Replacements in a minibinder against a Chlorella MD-2-related lipid-recognition protein

The starting design was a 71-residue helical minibinder, set against strand and loop residues of an MD-2-related lipid-recognition domain-containing protein from Chlorella. All structures and binding outcomes here came from computer prediction, and none was measured.

Target sequence: MTAANNKVVATLLLAALLALHPATADWRTCDEGEFDVTGGDVEPYPVRAGEEVVFHVNVTSGAPITGGLLEVWVDYLGFHVYSSQGDLCEAVACPLAAGTHTLTFRQSLPKVAPPGPYLGVFQARNQGGILLFCIDINFRIAVWPA

Starting binder: DLDDLDWDEYLRVFRELLEERGDRAAVEALEARGLEEFQAFIRAFFSYTAANGLPFSDEQFIAFFRRTFLQ

The binder's N-terminal loop lay against target L77, F79, P114 and P115. Helix 1 ran past target K111, V112, W144 and P145, while helix 3 covered target Y76, F79 and P114. The following loop formed a backbone hydrogen bond with target V81, and helix 4 met the target's P110 to V112 stretch.

Each variant was built from and compared with the reference, meaning the best design so far, and replacements were carried forward only if they improved on it. Residues belong to the binder unless marked as the target's.

1. L5->M/F61->M changed a loop leucine resting on target P114 and P115 and a helix 4 phenylalanine resting on target V112. With this pair, the modelled complex seemed about as tightly bound. M5 only grazed target Y76 and P114, while M61 kept the V112 contact. Methionine probably supplied enough hydrophobic surface to stand in.

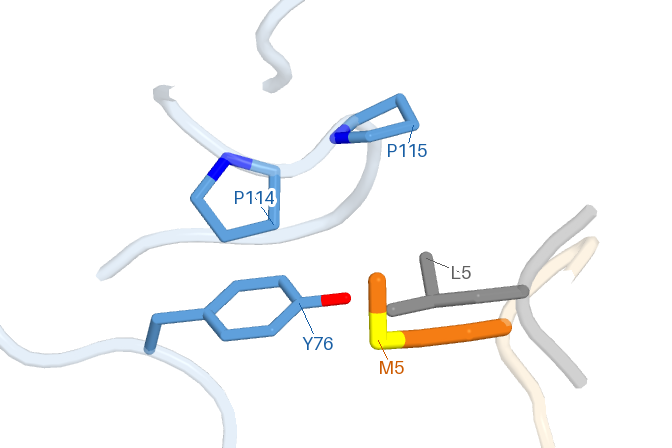
L5->M beside target Y76, P114 and P115, with the old side chain gray, the new one orange and target residues blue. Here and below, any dashes link polar atoms that lie close in one sampled model; the description keeps to bonds found in a majority of the models.

2. D58->T replaced a helix 4 aspartate that lay against target P110 and K111 and hydrogen-bonded to the backbone of target K111 and V112. It was predicted to be detrimental to binding. T58 merely touched target V112, the hydrogen bonds disappeared and the binder shifted. A carboxylate suits backbone NH groups, and threonine apparently could not take over that role.

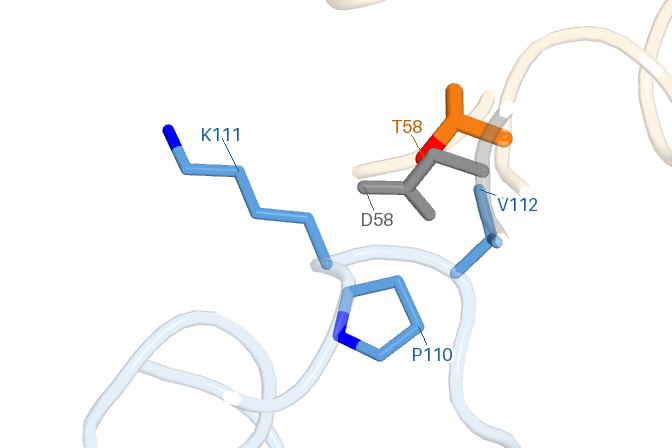
D58->T with target P110, K111 and V112.

3. L2->A/F61->D altered the loop leucine on target L77 and F79, along with the phenylalanine on target V112. The pair was predicted to reduce affinity sharply. A2 hardly reached target L77, and D61 put a charge against the nonpolar target V112. Either lost hydrophobic cover or the cost of burying a charge could have been responsible.

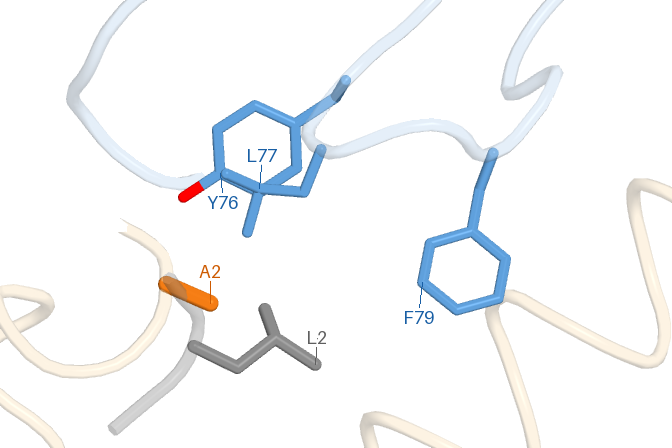
L2->A with target Y76, L77 and F79.

4. R12->V/L54->K changed a helix 1 arginine hydrogen-bonded to the backbone of target P145 and a loop leucine with no lasting target contact. The modelled complex seemed more loosely bound. Neither new residue engaged the target. Valine cannot make that side-chain hydrogen bond, though K54 may also have disturbed the binder's own packing.

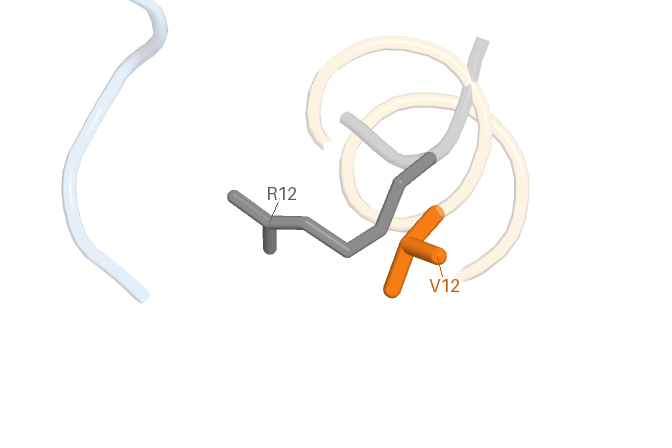
R12->V, with the old binder laid onto the new pose and no target residue close enough to draw.

5. S47->G/F61->D replaced a helix 3 serine that grazed target F79, plus the phenylalanine on target V112. This was predicted to be highly detrimental to binding, and the binder could not be placed reliably. D61 was shared with variant 3, which cast suspicion on the charge, but glycine could also have destabilized helix 3.

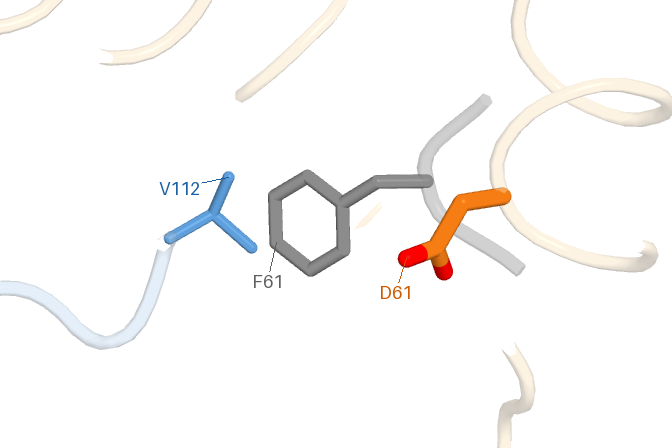
F61->D near target V112, with the variant laid onto the earlier design's pose.

6. S57->R changed a loop serine that just brushed target P110. It was expected to reduce affinity. R57 made only the same faint contact, while the binder shifted, taking L2 off target F79 and Y10 off target W144. Repulsion from target K111 was conceivable, but the contacts did not establish a cause.

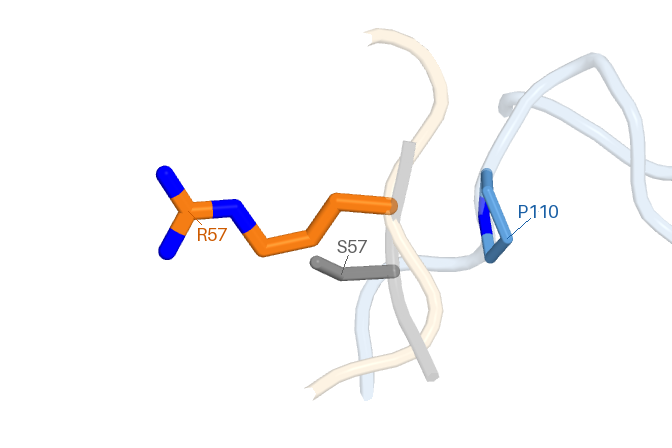
S57->R beside target P110.

7. S47->A/F56->M altered the serine near target F79 and the loop phenylalanine that both rested on target V81 and bonded to its backbone. The predicted complex seemed far more loosely bound. Yet A47 still grazed target F79, and M56 kept both V81 interactions while adding target A113 and P114. The contacts did not explain the drop, though the rigid ring may have helped shape the loop.

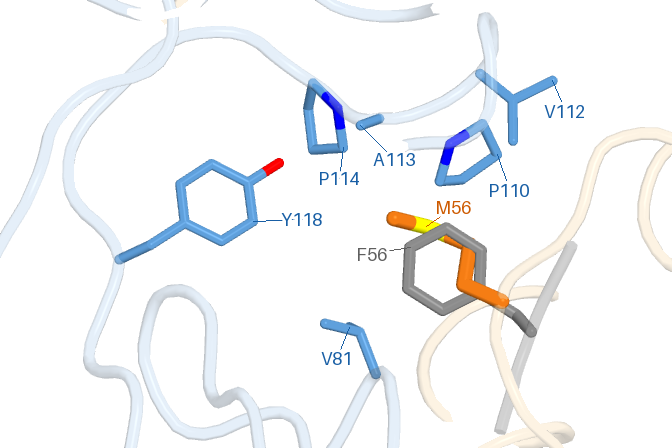
F56->M among target V81, P110, V112, A113, P114 and Y118.

8. Y10->L/F14->I changed two helix 1 aromatics. Y10 had touched target V112, P114 and W144 and hydrogen-bonded to the V112 backbone, whereas F14 only skimmed target V112. The pair was predicted to be detrimental to binding. L10 retained just target W144, and I14 remained marginal. Removing both rings may have loosened the packing beneath helix 1.

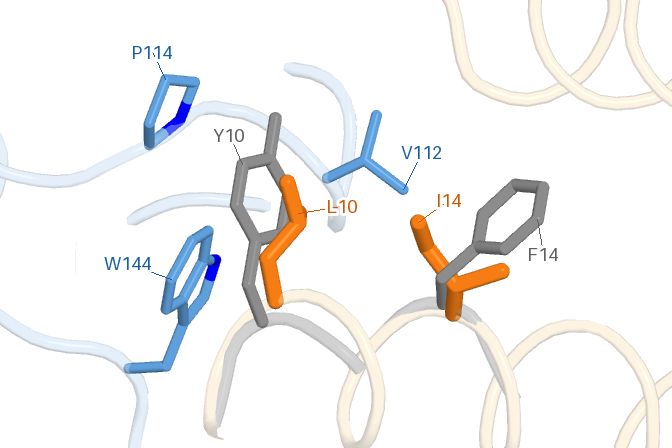
Y10->L/F14->I with target V112, P114 and W144.

9. Y10->F removed only the hydroxyl from the tyrosine on target V112, P114 and W144. Predicted affinity was essentially unaltered. F10 touched only target W144 and lost the hydrogen bond, so that bond seemed dispensable here. Since L10 had shown the same contacts, the loss in variant 8 more likely involved the missing ring or I14.

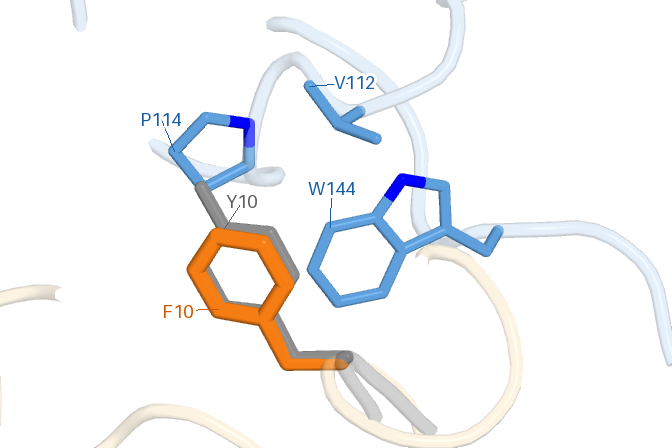
Y10->F with target V112, P114 and W144.

10. L5->A/F56->M replaced the leucine on target P114 and P115 and the phenylalanine on target V81. The modelled complex seemed much more loosely bound. The binder shifted, A5 lost touch with the target, and M56 left target V81 for P110, A113 and P114. Both variants carrying M56 had fared badly, suggesting a need for phenylalanine, although neither isolated it.

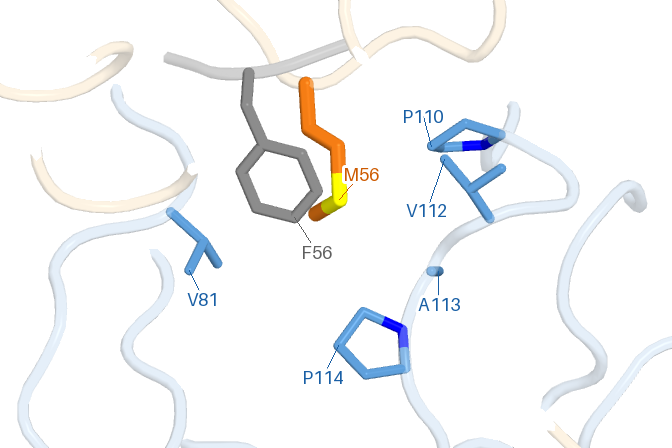
F56->M with target V81, P110, V112, A113 and P114.

11. S57->F put a ring in place of the serine that brushed target P110. It was predicted to be neutral for binding. F57 reached target Y82, but the added contact brought no clear benefit. There was evidently room here, so size alone probably did not explain the result with arginine.

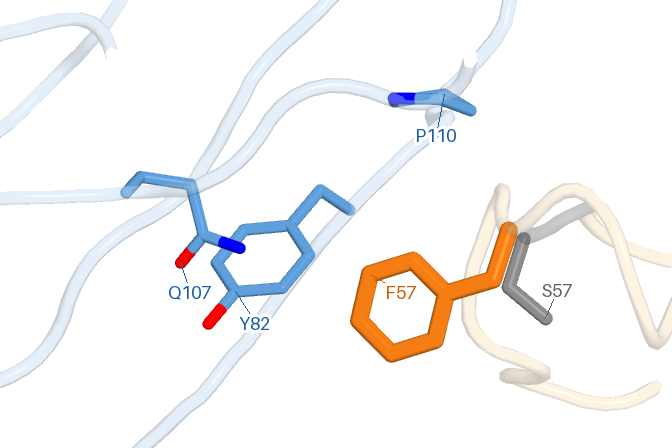
S57->F near target Y82, Q107 and P110.

12. D58->W replaced the aspartate bonded to the backbone of target K111 and V112. It was expected to reduce affinity severely, and no trustworthy binding arrangement emerged. Together with the threonine result, this suggested that the site needed a compact hydrogen-bond acceptor, with tryptophan probably adding crowding to the loss of the carboxylate.

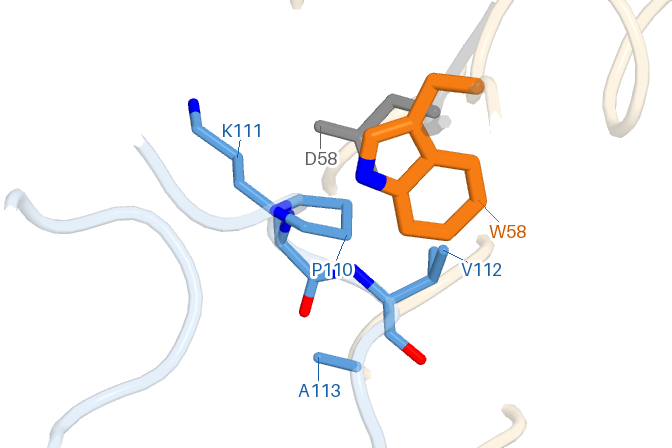
D58->W against target P110 to A113, with the variant laid onto the earlier design's pose.

13. F61->Y added a hydroxyl to the ring on target V112. The modelled complex seemed more tightly bound, and this variant became the reference. Y61 touched target P110 as well as V112, and L17 also settled onto target V112. No new hydrogen bond appeared, so better packing around this target loop was the likelier reason.

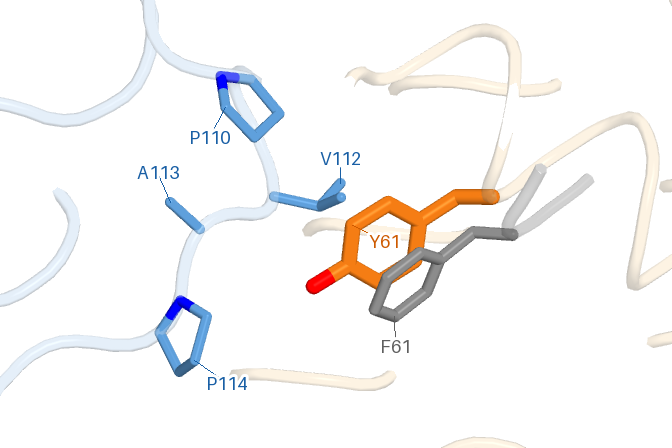
F61->Y with target P110, V112, A113 and P114.

14. F46->L/Y61->L changed the helix 3 ring, then touching target Y76, F79, V81 and P114, and the tyrosine on target P110 and V112. The pair was predicted to be beneficial for binding and became the reference. L46 kept only target F79, and L61 only target V112. F56, however, gained contacts with target V112 and P114 and regained its backbone bond to target V81. The smaller side chains may have let that loop seat more closely.

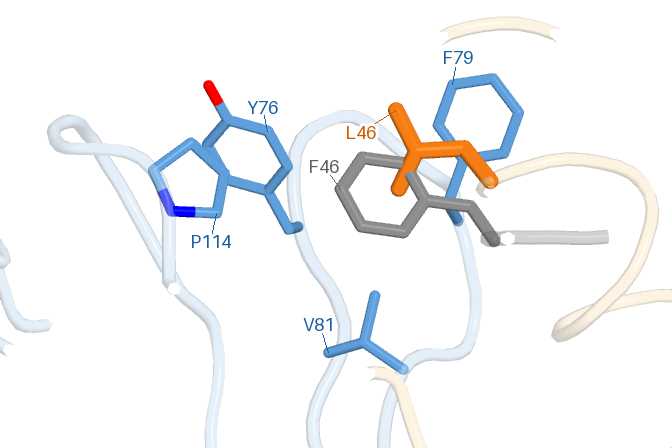
F46->L with target Y76, F79, V81 and P114.

15. L2->M/E20->P altered the leucine now on target Y76 and L77 and the helix 1 glutamate salt-bridged to target K111. The pair was predicted to reduce affinity greatly. M2 moved to target P115, P20 made no lasting contact, and R12 lost its bond to target P145. Proline removed the charge and probably distorted the helix, though M2 may have contributed.

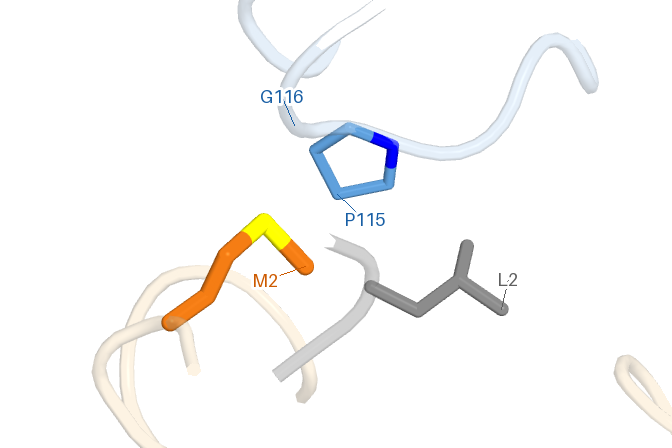
L2->M near target P115 and G116, with the old binder laid onto the new pose.

16. S47->E replaced the serine at the edge of target F79. The modelled complex seemed far more loosely bound. E47 found no steady partner, and D58 lost its packing against target V112. A larger, charged group may fit poorly beside the target's aromatic ring, but these small contact changes hardly explained so large a loss.

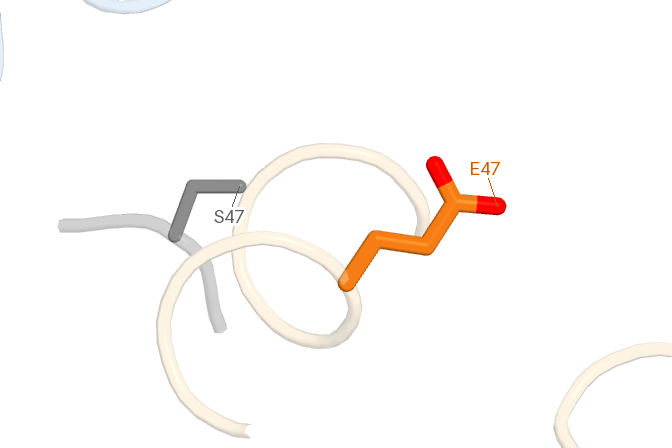
S47->E, with the old binder laid onto the new pose and no target residue close enough to draw.

17. A40->R changed a helix 3 alanine that made no steady contact with the target. It was predicted to be neutral for binding. R40 also stayed clear, so it presumably pointed into solvent, where a long charged side chain is easily accommodated.

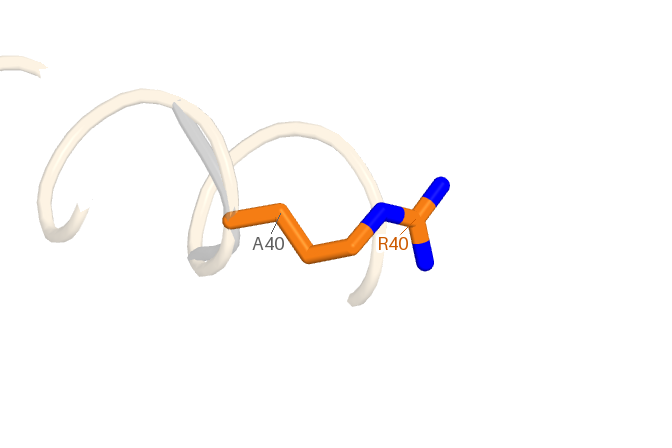
A40->R, with no target residue close enough to draw.

18. Y10->F/P55->N changed the tyrosine on target V112, P114 and W144 and a loop proline that grazed target V81 and Y82. The pair was expected to reduce affinity drastically, and the binder had no reliable placement. F10 alone had been tolerated, albeit in an earlier reference, which made N55 the likelier cause. Proline may have held the backbone in shape for the neighbouring F56.

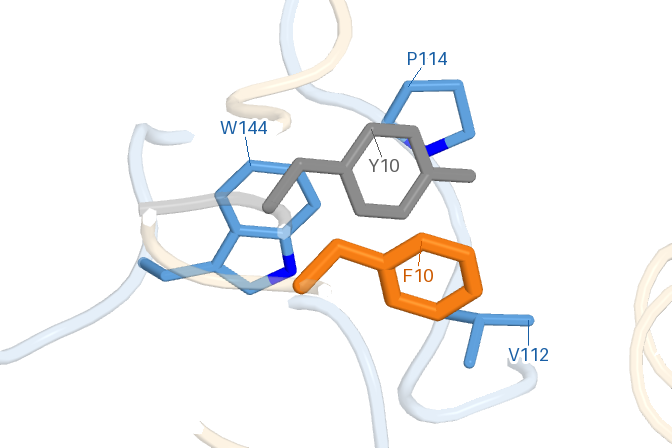
Y10->F near target V112, P114 and W144, with the variant laid onto the earlier design's pose.

19. D1->S/L46->F replaced the terminal aspartate that skimmed target L77 and the leucine on target F79. The modelled complex seemed about as tightly bound, so the reference stayed. S1 remained peripheral, while F46 again covered target Y76, F79, V81 and P114. That broader contact gave no clear advantage, hinting that the gain in variant 14 owed more to L61, although S1 prevented a clean comparison.

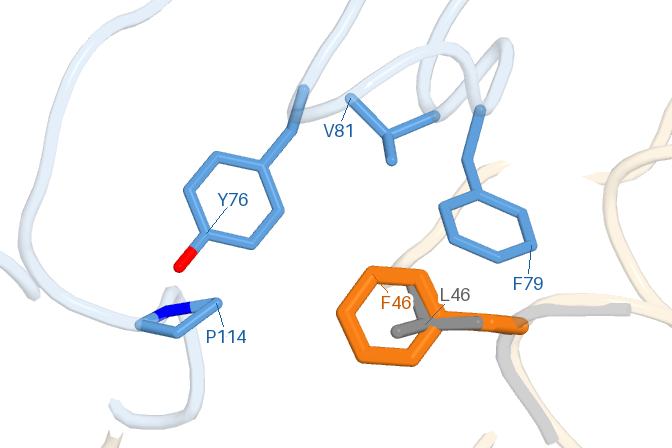
L46->F with target Y76, F79, V81 and P114.

The best design was variant 14, which differed from the start by F46->L/F61->L. It was predicted to bind better than the starting design, and its interface was modelled with confidence.

Final binder: DLDDLDWDEYLRVFRELLEERGDRAAVEALEARGLEEFQAFIRAFLSYTAANGLPFSDEQLIAFFRRTFLQ

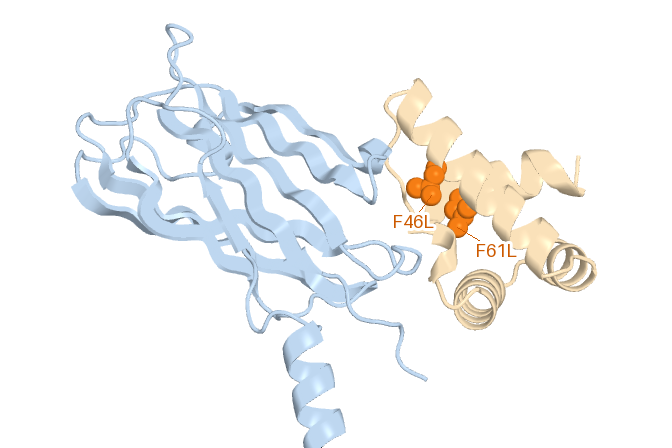
The final complex, with the target pale blue, the binder pale orange and the side chains that differ from the start as orange spheres.

For this target, the predictions favored hydrophobic cover around its V112, F79 and P114, anchored by bonds to its backbone. The clearest preference was for aspartate at binder position 58, facing the backbone of target K111 and V112. Position 61 suited an uncharged, largely hydrophobic residue on target V112, with leucine in the best design and tyrosine also favorable. Position 46 accepted leucine or phenylalanine on target F79, and position 10 either tyrosine or phenylalanine beside target W144.

Evidence from paired replacements, which was less certain, favored keeping P55 and F56 at target V81, sizeable hydrophobic residues at 2 and 5, R12 at target P145 and E20 opposite target K111. The predictions argued against threonine or tryptophan at 58, glutamate at 47 and arginine at 57, and probably against aspartate at 61 and proline at 20. Extra contacts alone did not reliably improve predicted binding.